Interviewer: An asparagine in a loop of the target, a conserved Pyrobaculum protein with two CBS domains, sits amid hydrogen bonds from a nanobody's CDR2.

The target is: MIRTSELLKRPPVSLPETATIREVATELAKNRVGLAVLTARDNPKRPVAVVSERDILRAVAQRLDLDGPAMPIANSPITVLDTDPVHVAAEKMRRHNIRHVVVVNKNGELVGVLSIRDLCFERAILLELATAEVPATP

The starting nanobody is: ELQLVESGGGLVQAGGSLTVSCAASGFTISTYAVGWSRQAPGKERELVAYINLFGDTNYEDTVKGRFTISRDNAKNTLYLQMNSLKPEDTAMYYCARYSLRSGLFDYWGQGTQVTVSG

The predicted pose of the binder on its target:
């Protein structure tokens, strides 16, 4: 059984909940990731919201002031525990029609962000490593 | 001038339904992120539902599937439809608007009491 923490390959991109839309967009572009986590002003380890590339695109399309705050365009994070099996993350992505989940520890502290791409890549690698002779099909 | 007036609270039995509303004046609710918070006796105020600037609805985990937030822009009114109510939902309910001054959802109405018995 593969746990969600085992698929995390990079630090999460996070910004304070006071961050602007432009600051979020800049960090997403710089780090080449699709989701940023906004954290509590009194606790930088506690996620309070998420902002996706799609949210940034919607902000641009609606001509919002990009130097305005990001919180009003943010959504509540969908979370999994770092100790949860990977299929819990996959089911939450399917149920909520989302491509990312926020990974937290037992204290609710931010550990990482897992993308749908991470799930797909890891499955193919595991099949190749575990069987050696099994066809590499989706 | 700027006002948020909550109404529709009351006493309801467990398993019942209730809708609270919040009439806004002095500003247009569709141009802000808006939501509902609640505060039970001896507990901190918690944001239970909100609508972001894009109209996306967001819910605290314990109310997901039971509560529905909505707004009527023509009436400048925010609603919270609460179904399958539990005694743990007993609280004063406040509507809120995102505030650039505080950087958080801000509250300035009197609230409306929801009491769930049984």
């Amino acid at each position: 059984m593969i746990r969600t923490s085992e698929l995390l390959k990079r630090p999460p991109v996070s910004l304070p909940e006071t961050a602007t839309i432009r600051e979020v967009a800049t960090e997403l572009a710089k780090n080449r990731v699709g989701l940023a986590v906004l954290t509590a002003r009194d606790n930088p380890k506690r996620p309070v919201a998420v902002v996706s590339e799609r949210d940034i695109l919607r902000a641009v399309a609606q001509r919002l002031d990009l130097d305005g705050p990001a919180m009003p365009i943010a959504n509540s994070p969908i979370t999994v525990l770092d100790t949860d099996p990977v299929h819990v993350a996959a089911e939450k992505m399917r149920r909520h029609n989302i491509r990312h989940v926020v990974v937290v520890n037992k204290n609710g502290e931010l550990v990482g962000v897992l993308s749908i791409r991470d799930l797909c890549f890891e499955r193919a690698i595991l099949l190749e490593l575990a069987t050696a002779e099994v066809p590499a099909t989706p | 001038e700027l006002q948020l007036v909550e109404s529709g609270g009351g006493l309801v039995q467990a398993g019942g339904s209730l809708t609270v509303s919040c009439a806004a004046s002095g500003f247009t609710i569709s141009t802000y992120a808006v939501g509902w918070s609640r505060q039970a006796p001896g507990k901190e105020r918690e944001l239970v539902a909100y609508i972001n600037l894009f109209g996306d609805t967001n819910y605290e985990d314990t109310v997901k599937g039971r509560f529905t937030i909505s707004r009527d822009n023509a009436k400048n009114t925010l609603y919270l439809q609460m179904n399958s109510l539990k005694p743990e939902d007993t609280a004063m309910y406040y509507c809120a608007r995102y505030s650039l001054r505080s950087g958080l959802f801000d509250y300035w109405g009197q609230g409306t009491q929801v009491t769930v018995s049984g």

How do they meet?

Designer: Every structure and binding outcome here is computed, not measured. With each chain numbered sequentially, that asparagine is target N75, bonded to binder N52, D56 and N58. CDR2 also lies against the target's helices, while CDR3 reaches target P69 and R41. Each mutant is compared with the parent sequence, the best design so far.

Interviewer: Binder F54 rests against target D55, R58, A59, Q62, L64 and I73. Binder D56 forms a salt bridge with target R58. Does F54I/D56E hold the target more firmly than the parent sequence?

Designer: No, far less firmly, by prediction. No reliable binding arrangement emerges. Isoleucine may cover less surface than the ring, and glutamate may overreach, but their effects can't be separated.

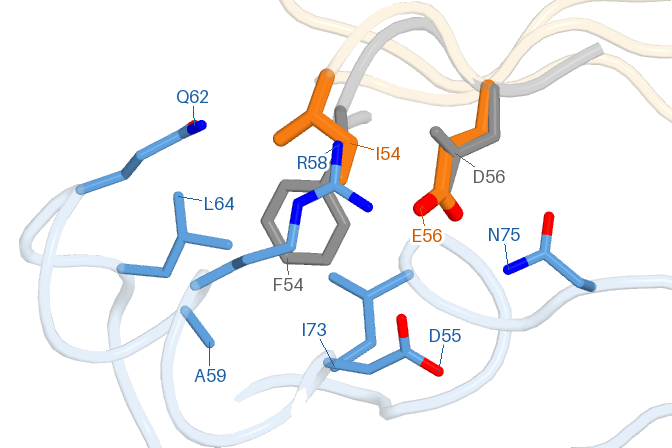
F54I/D56E laid onto the parent's pose, with old side chains gray, new ones orange, and target residues including R58, I73 and N75 blue. Each close-up shows one of several predicted models, with close polar atoms joined by dashes; only those that persist from model to model count as bonds in the text.

Interviewer: F54Y/L100P changes that ring and binder L100, which touches target P69. What is the consequence for binding?

Designer: Greatly reduced binding is predicted. Binder Y54 hydrogen-bonds to the backbone of target D55 and A59 but leaves target L64, and binder P100 makes no lasting contact. The hydroxyl may shift the ring, or proline may distort CDR3.

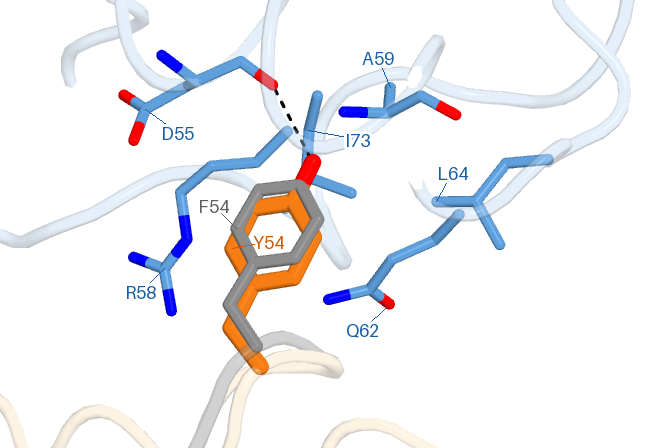
F54Y among target D55, R58, A59, Q62, L64 and I73.

Interviewer: Binder Y98 lies against target P69, M71 and P72, while binder G103 grazes target E17 and R41. How does Y98I/G103E stack up?

Designer: Behind the parent sequence in predicted binding. Binder I98 keeps only target P72, binder E103 just brushes target R41, and binder L100 loses target P69. A broad ring probably spans this nonpolar patch better than isoleucine.

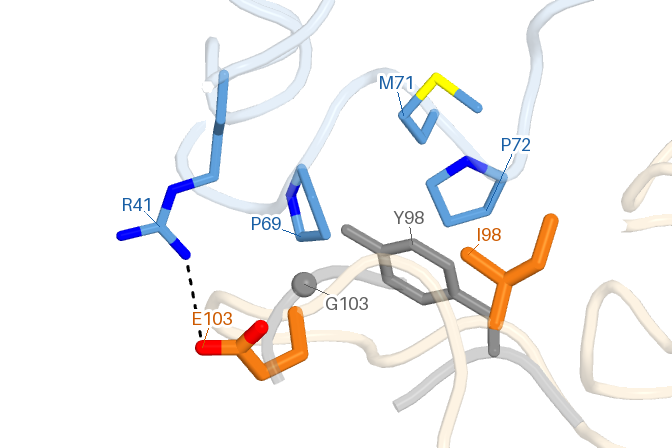
Y98I/G103E with target R41, P69, M71 and P72.

Interviewer: Binder N58 touches target N75 and S76, hydrogen-bonding to both. What happens with F54N/N58E, which also replaces the ring against the helices?

Designer: Binding is expected to fall sharply. The model finds no convincing placement. Asparagine probably can't replace the ring's nonpolar surface, and glutamate lacks the amide's hydrogen-bond donor.

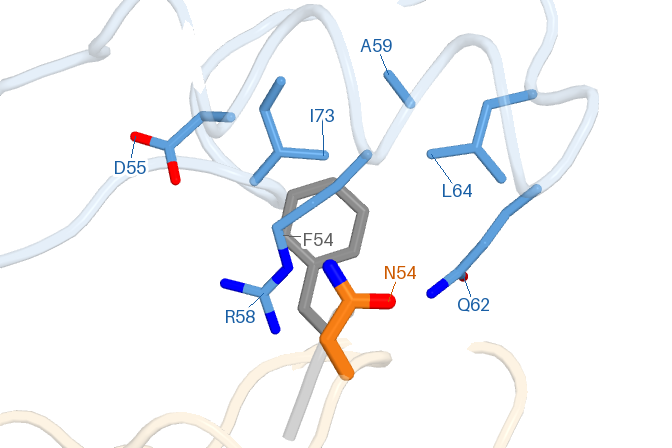
F54N laid onto the parent's pose, near target R58, L64 and I73.

Interviewer: D56Y/N58D changes the binder's partners for target R58, N75 and S76. Would it bind better or worse?

Designer: Much worse, in the prediction, with no dependable pose. Tyrosine can't form the salt bridge, and aspartate keeps asparagine's shape without its donor. Either could be responsible.

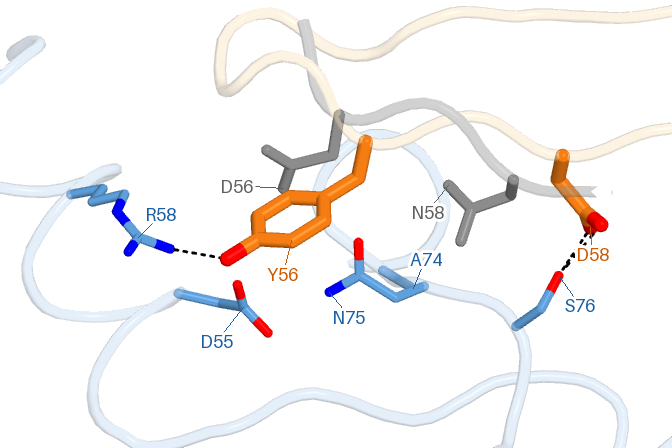
D56Y/N58D with target D55, R58, N75 and S76.

Interviewer: Binder L53 touches target P72 and I73, with a backbone hydrogen bond to that proline. Does L53Q/N58T, which also alters the contact with target N75 and S76, grip more firmly?

Designer: No, the modelled grip is far weaker, and the pose is uncertain. Glutamine may be too polar for that surface, and threonine too short for the asparagine's bonds.

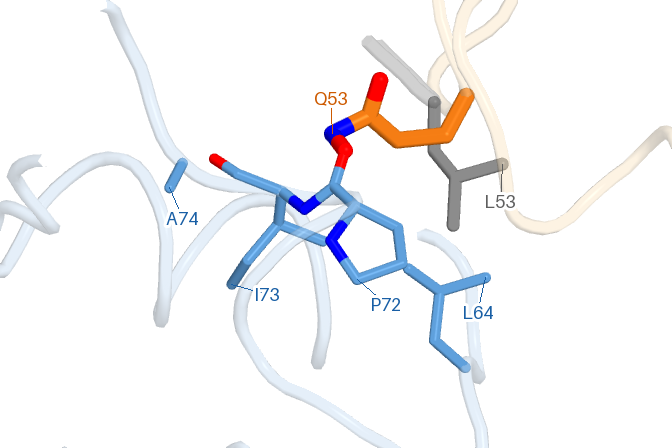
L53Q beside target L64, P72, I73 and A74.

Interviewer: Binder L100 touches target P69, and binder S102's backbone hydrogen-bonds to target R41. Summarise the effect of L100D/S102Y.

Designer: Enhanced predicted binding, so both replacements enter the parent sequence. Binder D100 still touches target P69, and binder Y102 only skims target R41, which now bonds to binder G103's backbone. CDR3 may sit more favorably, though the contacts don't clearly explain the gain.

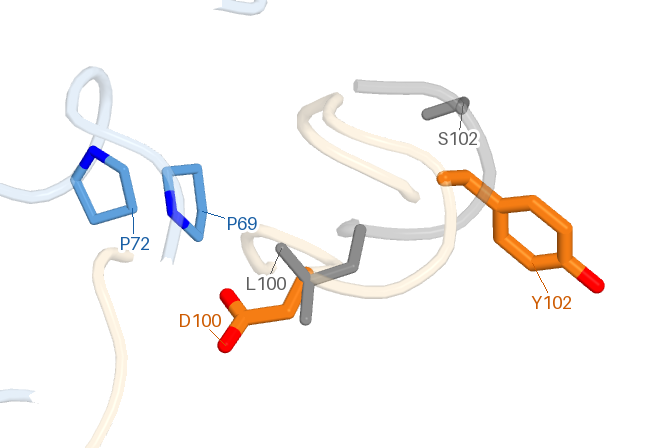
L100D/S102Y with target P69 and P72.

Interviewer: N58Y/Y98D replaces the binder's amide at target N75 and S76 and its ring over target P69, M71 and P72. Where does it stand?

Designer: Far behind the new parent sequence, as computed. No trustworthy pose appears. Tyrosine may crowd the polar loop, while aspartate would bring charge to a nonpolar patch.

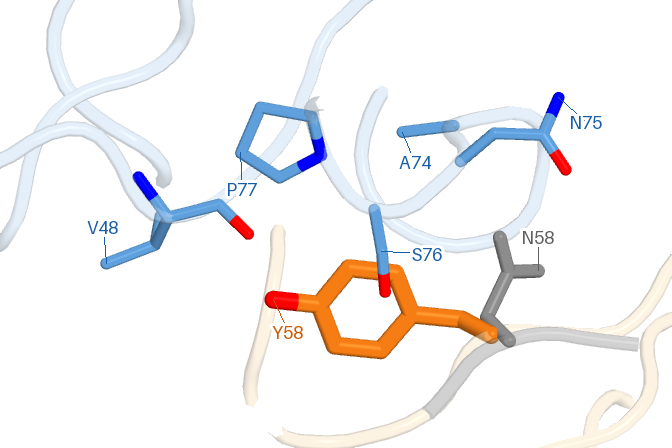
N58Y laid onto the parent's pose, near target A74, N75 and S76.

Interviewer: Binder A33, in CDR1, sits against target P72, and binder L104 grazes target R41. What happens to binding with A33L/L104R?

Designer: It is expected to stay put, and the parent sequence stays too. Binder L33 meets target M71, binder R104 has no stable contact, and binder Y98 loses target P69 and P72. Gains and losses may cancel.

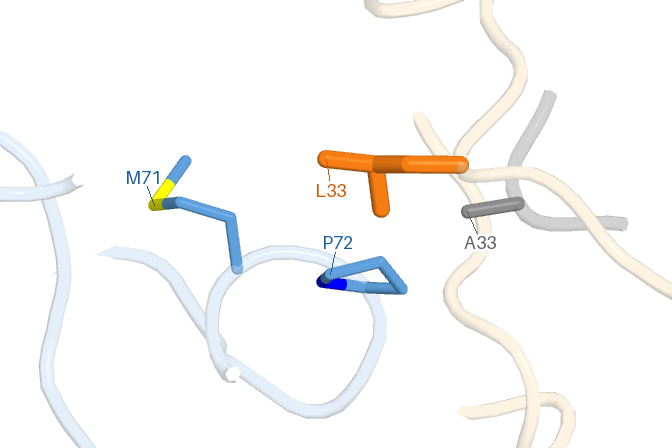
A33L beside target M71 and P72.

Interviewer: Binder V34 has no regular target contact. Would V34T/L104R, again changing the leucine near target R41, bind better or worse?

Designer: Neither; predicted binding is about the same, and neither replacement is kept. Binder T34 stays out of contact, and binder R104 lies near target R41. The like charges seem tolerated, perhaps because both side chains are flexible.

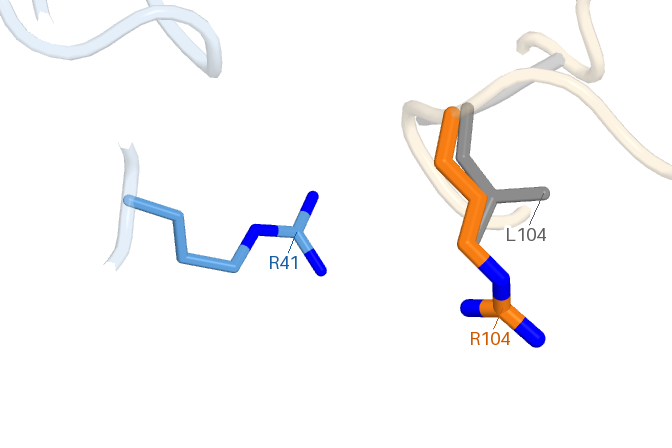
L104R with target R41.

Interviewer: A33M/D56Q changes the binder's alanine on target P72 and its aspartate at target R58 and N75. Is the target held more firmly?

Designer: No, much less firmly in the model. Binder Q56 still bonds to target N75, but the salt bridge is gone. Binder M33 touches target M71 and P72, while binder N52 and L53 lose contacts with target I73. Lost charge, added bulk or both may unsettle CDR2.

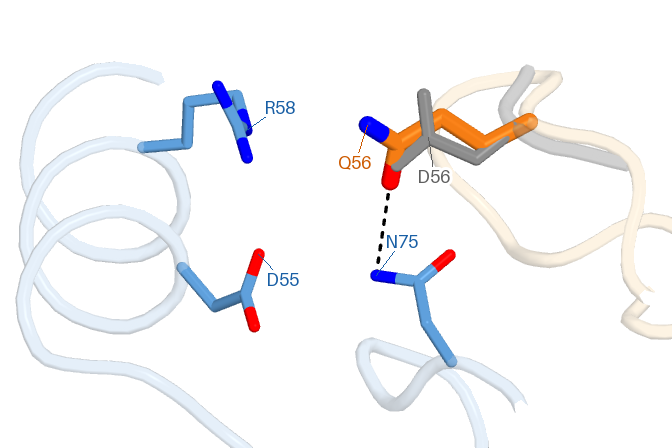
D56Q with target D55, R58 and N75.

Interviewer: Binder G103's backbone bonds to target R41, which binder L104 brushes. What is the consequence of G103P/L104R?

Designer: Computed binding is enhanced, and this mutant becomes the parent sequence. Binder P103 keeps the backbone bond and adds packing against target T18, while binder R104 only skims target R41. Binder L53 gains target L64, though binder D100 leaves target P69. Proline may steady the loop. It is the likelier contributor, since earlier L104R mutants come out level, but it isn't tested alone.

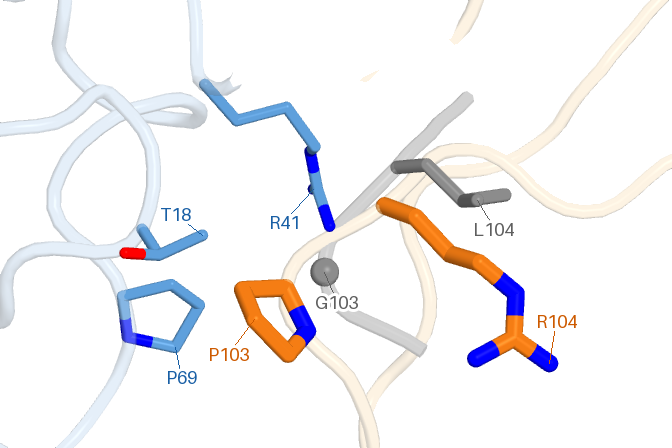
G103P/L104R with target T18, R41 and P69.

Interviewer: Binder Y50 now hydrogen-bonds to the backbone of target A74, and binder N58 still bonds to target N75 and S76. How does Y50S/N58L compare?

Designer: It is predicted to trail far behind. Binder S50 makes no lasting contact, and binder L58 touches target A49 and N75 without hydrogen bonds. Binder N52 and D56 also lose their bonds to target N75, suggesting an interdependent network.

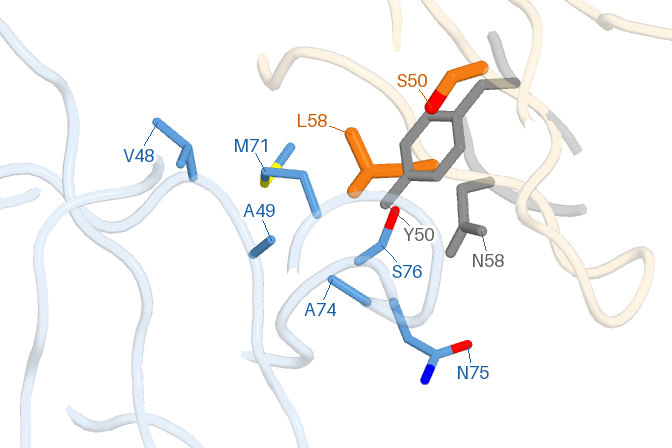
Y50S/N58L with target A49, A74, N75 and S76.

Interviewer: Binder S99 has no consistent target contact, while binder A33 rests on target P72. What does A33L/S99D do to binding?

Designer: Modelled binding drops steeply. Binder L33 touches target M71 and P72, but binder Y98 loses target P69 and P72, and binder Y50 its bond to target A74. Similar losses accompany the level A33L/L104R result, so binder D99, though out of contact, or the changed parent sequence may matter.

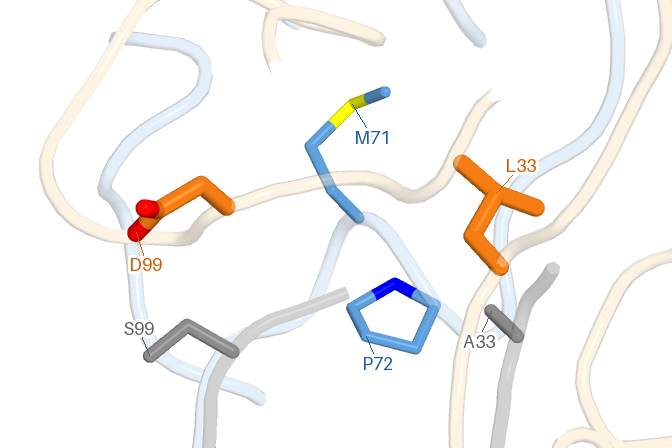
A33L/S99D with target M71 and P72.

Interviewer: Binder D106 also lacks a regular target contact. Would A33L/D106G, with the same replacement beside target P72, bind better or worse?

Designer: Far worse, by prediction. Binder L33 hardly reaches target M71 and P72, and binder P103 loses target T18 and R41. Glycine may loosen CDR3, though leucine could contribute.

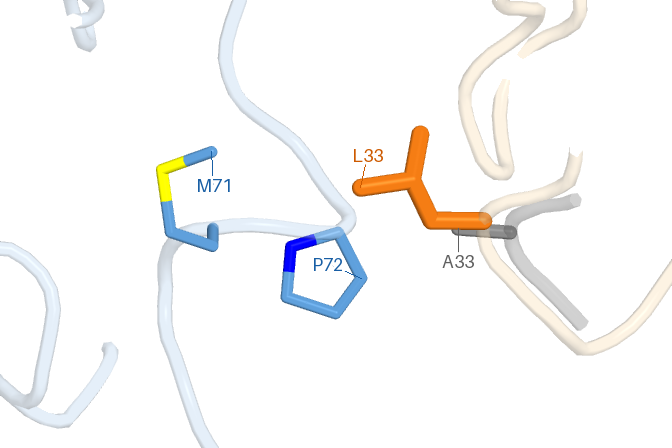
A33L near target M71 and P72.

Interviewer: T31N/A33L changes binder T31, which has no stable target contact, and the alanine on target P72. Does it hold more firmly?

Designer: No, less firmly, as modelled. Binder N31 stays out of contact and binder L33 touches target P72, but binder Y98 again loses both target prolines. Leucine may compete with that ring for space.

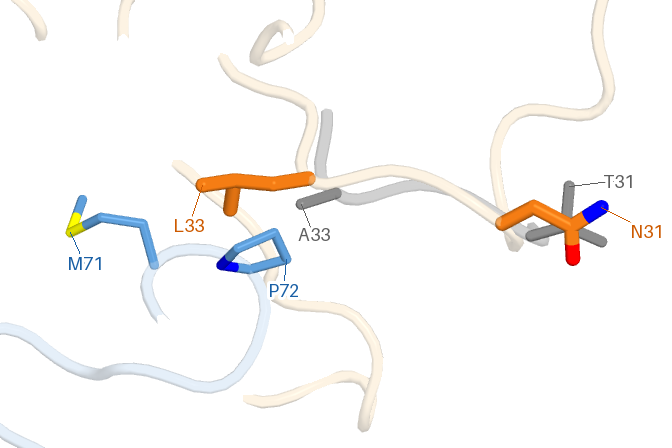
T31N/A33L with target M71 and P72.

Interviewer: N58T/Y98D alters the binder's contacts with target N75 and S76 and with target P69, M71 and P72. How would you sum it up?

Designer: Sharply reduced predicted binding, with no credible pose. It probably weakens both the polar network and the aromatic packing.

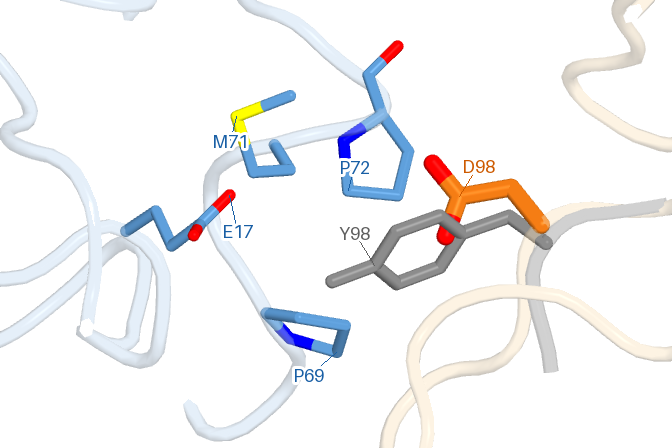
Y98D laid onto the parent's pose, near target E17, P69, M71 and P72.

Interviewer: Which design comes out best overall?

Designer: The one carrying L100D/S102Y/G103P/L104R, all in CDR3. It is predicted to bind better than the start, with a confidently modelled interface.

Its sequence is: ELQLVESGGGLVQAGGSLTVSCAASGFTISTYAVGWSRQAPGKERELVAYINLFGDTNYEDTVKGRFTISRDNAKNTLYLQMNSLKPEDTAMYYCARYSDRYPRFDYWGQGTQVTVSG

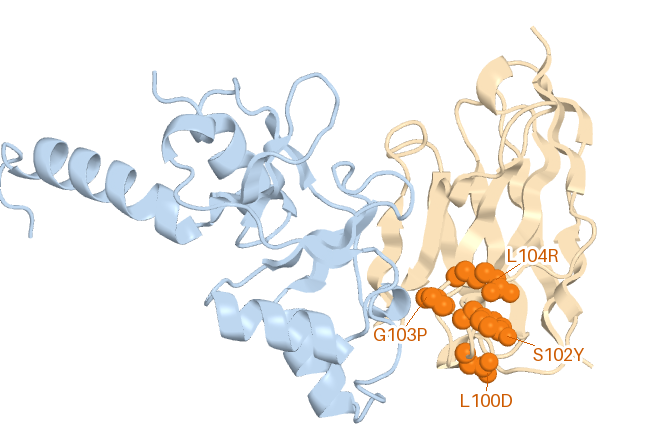
The final complex, with the target pale blue, the binder pale orange and side chains that differ from the start as orange spheres.

Interviewer: So what does this target want from a binder?

Designer: The predictions favor an intact CDR2: nonpolar L53 and aromatic F54 against the surface around target L64 and I73, acidic D56 opposite target R58, and the amides of binder N52 and N58 around target N75. Binder Y50 supports these by bonding to the target backbone. Over target P69, M71 and P72, they favor the broad ring of binder Y98, with a small residue at binder position 33 leaving it room. Further along CDR3, they favor a loop that offers a backbone bond to target R41 and packing to target T18, as binder P103 does.

They disfavor replacing those CDR2 side chains or shrinking or charging binder position 98, and mutants that enlarge binder A33 are level at best. Because the replacements come in pairs, each preference at a single position remains an inference.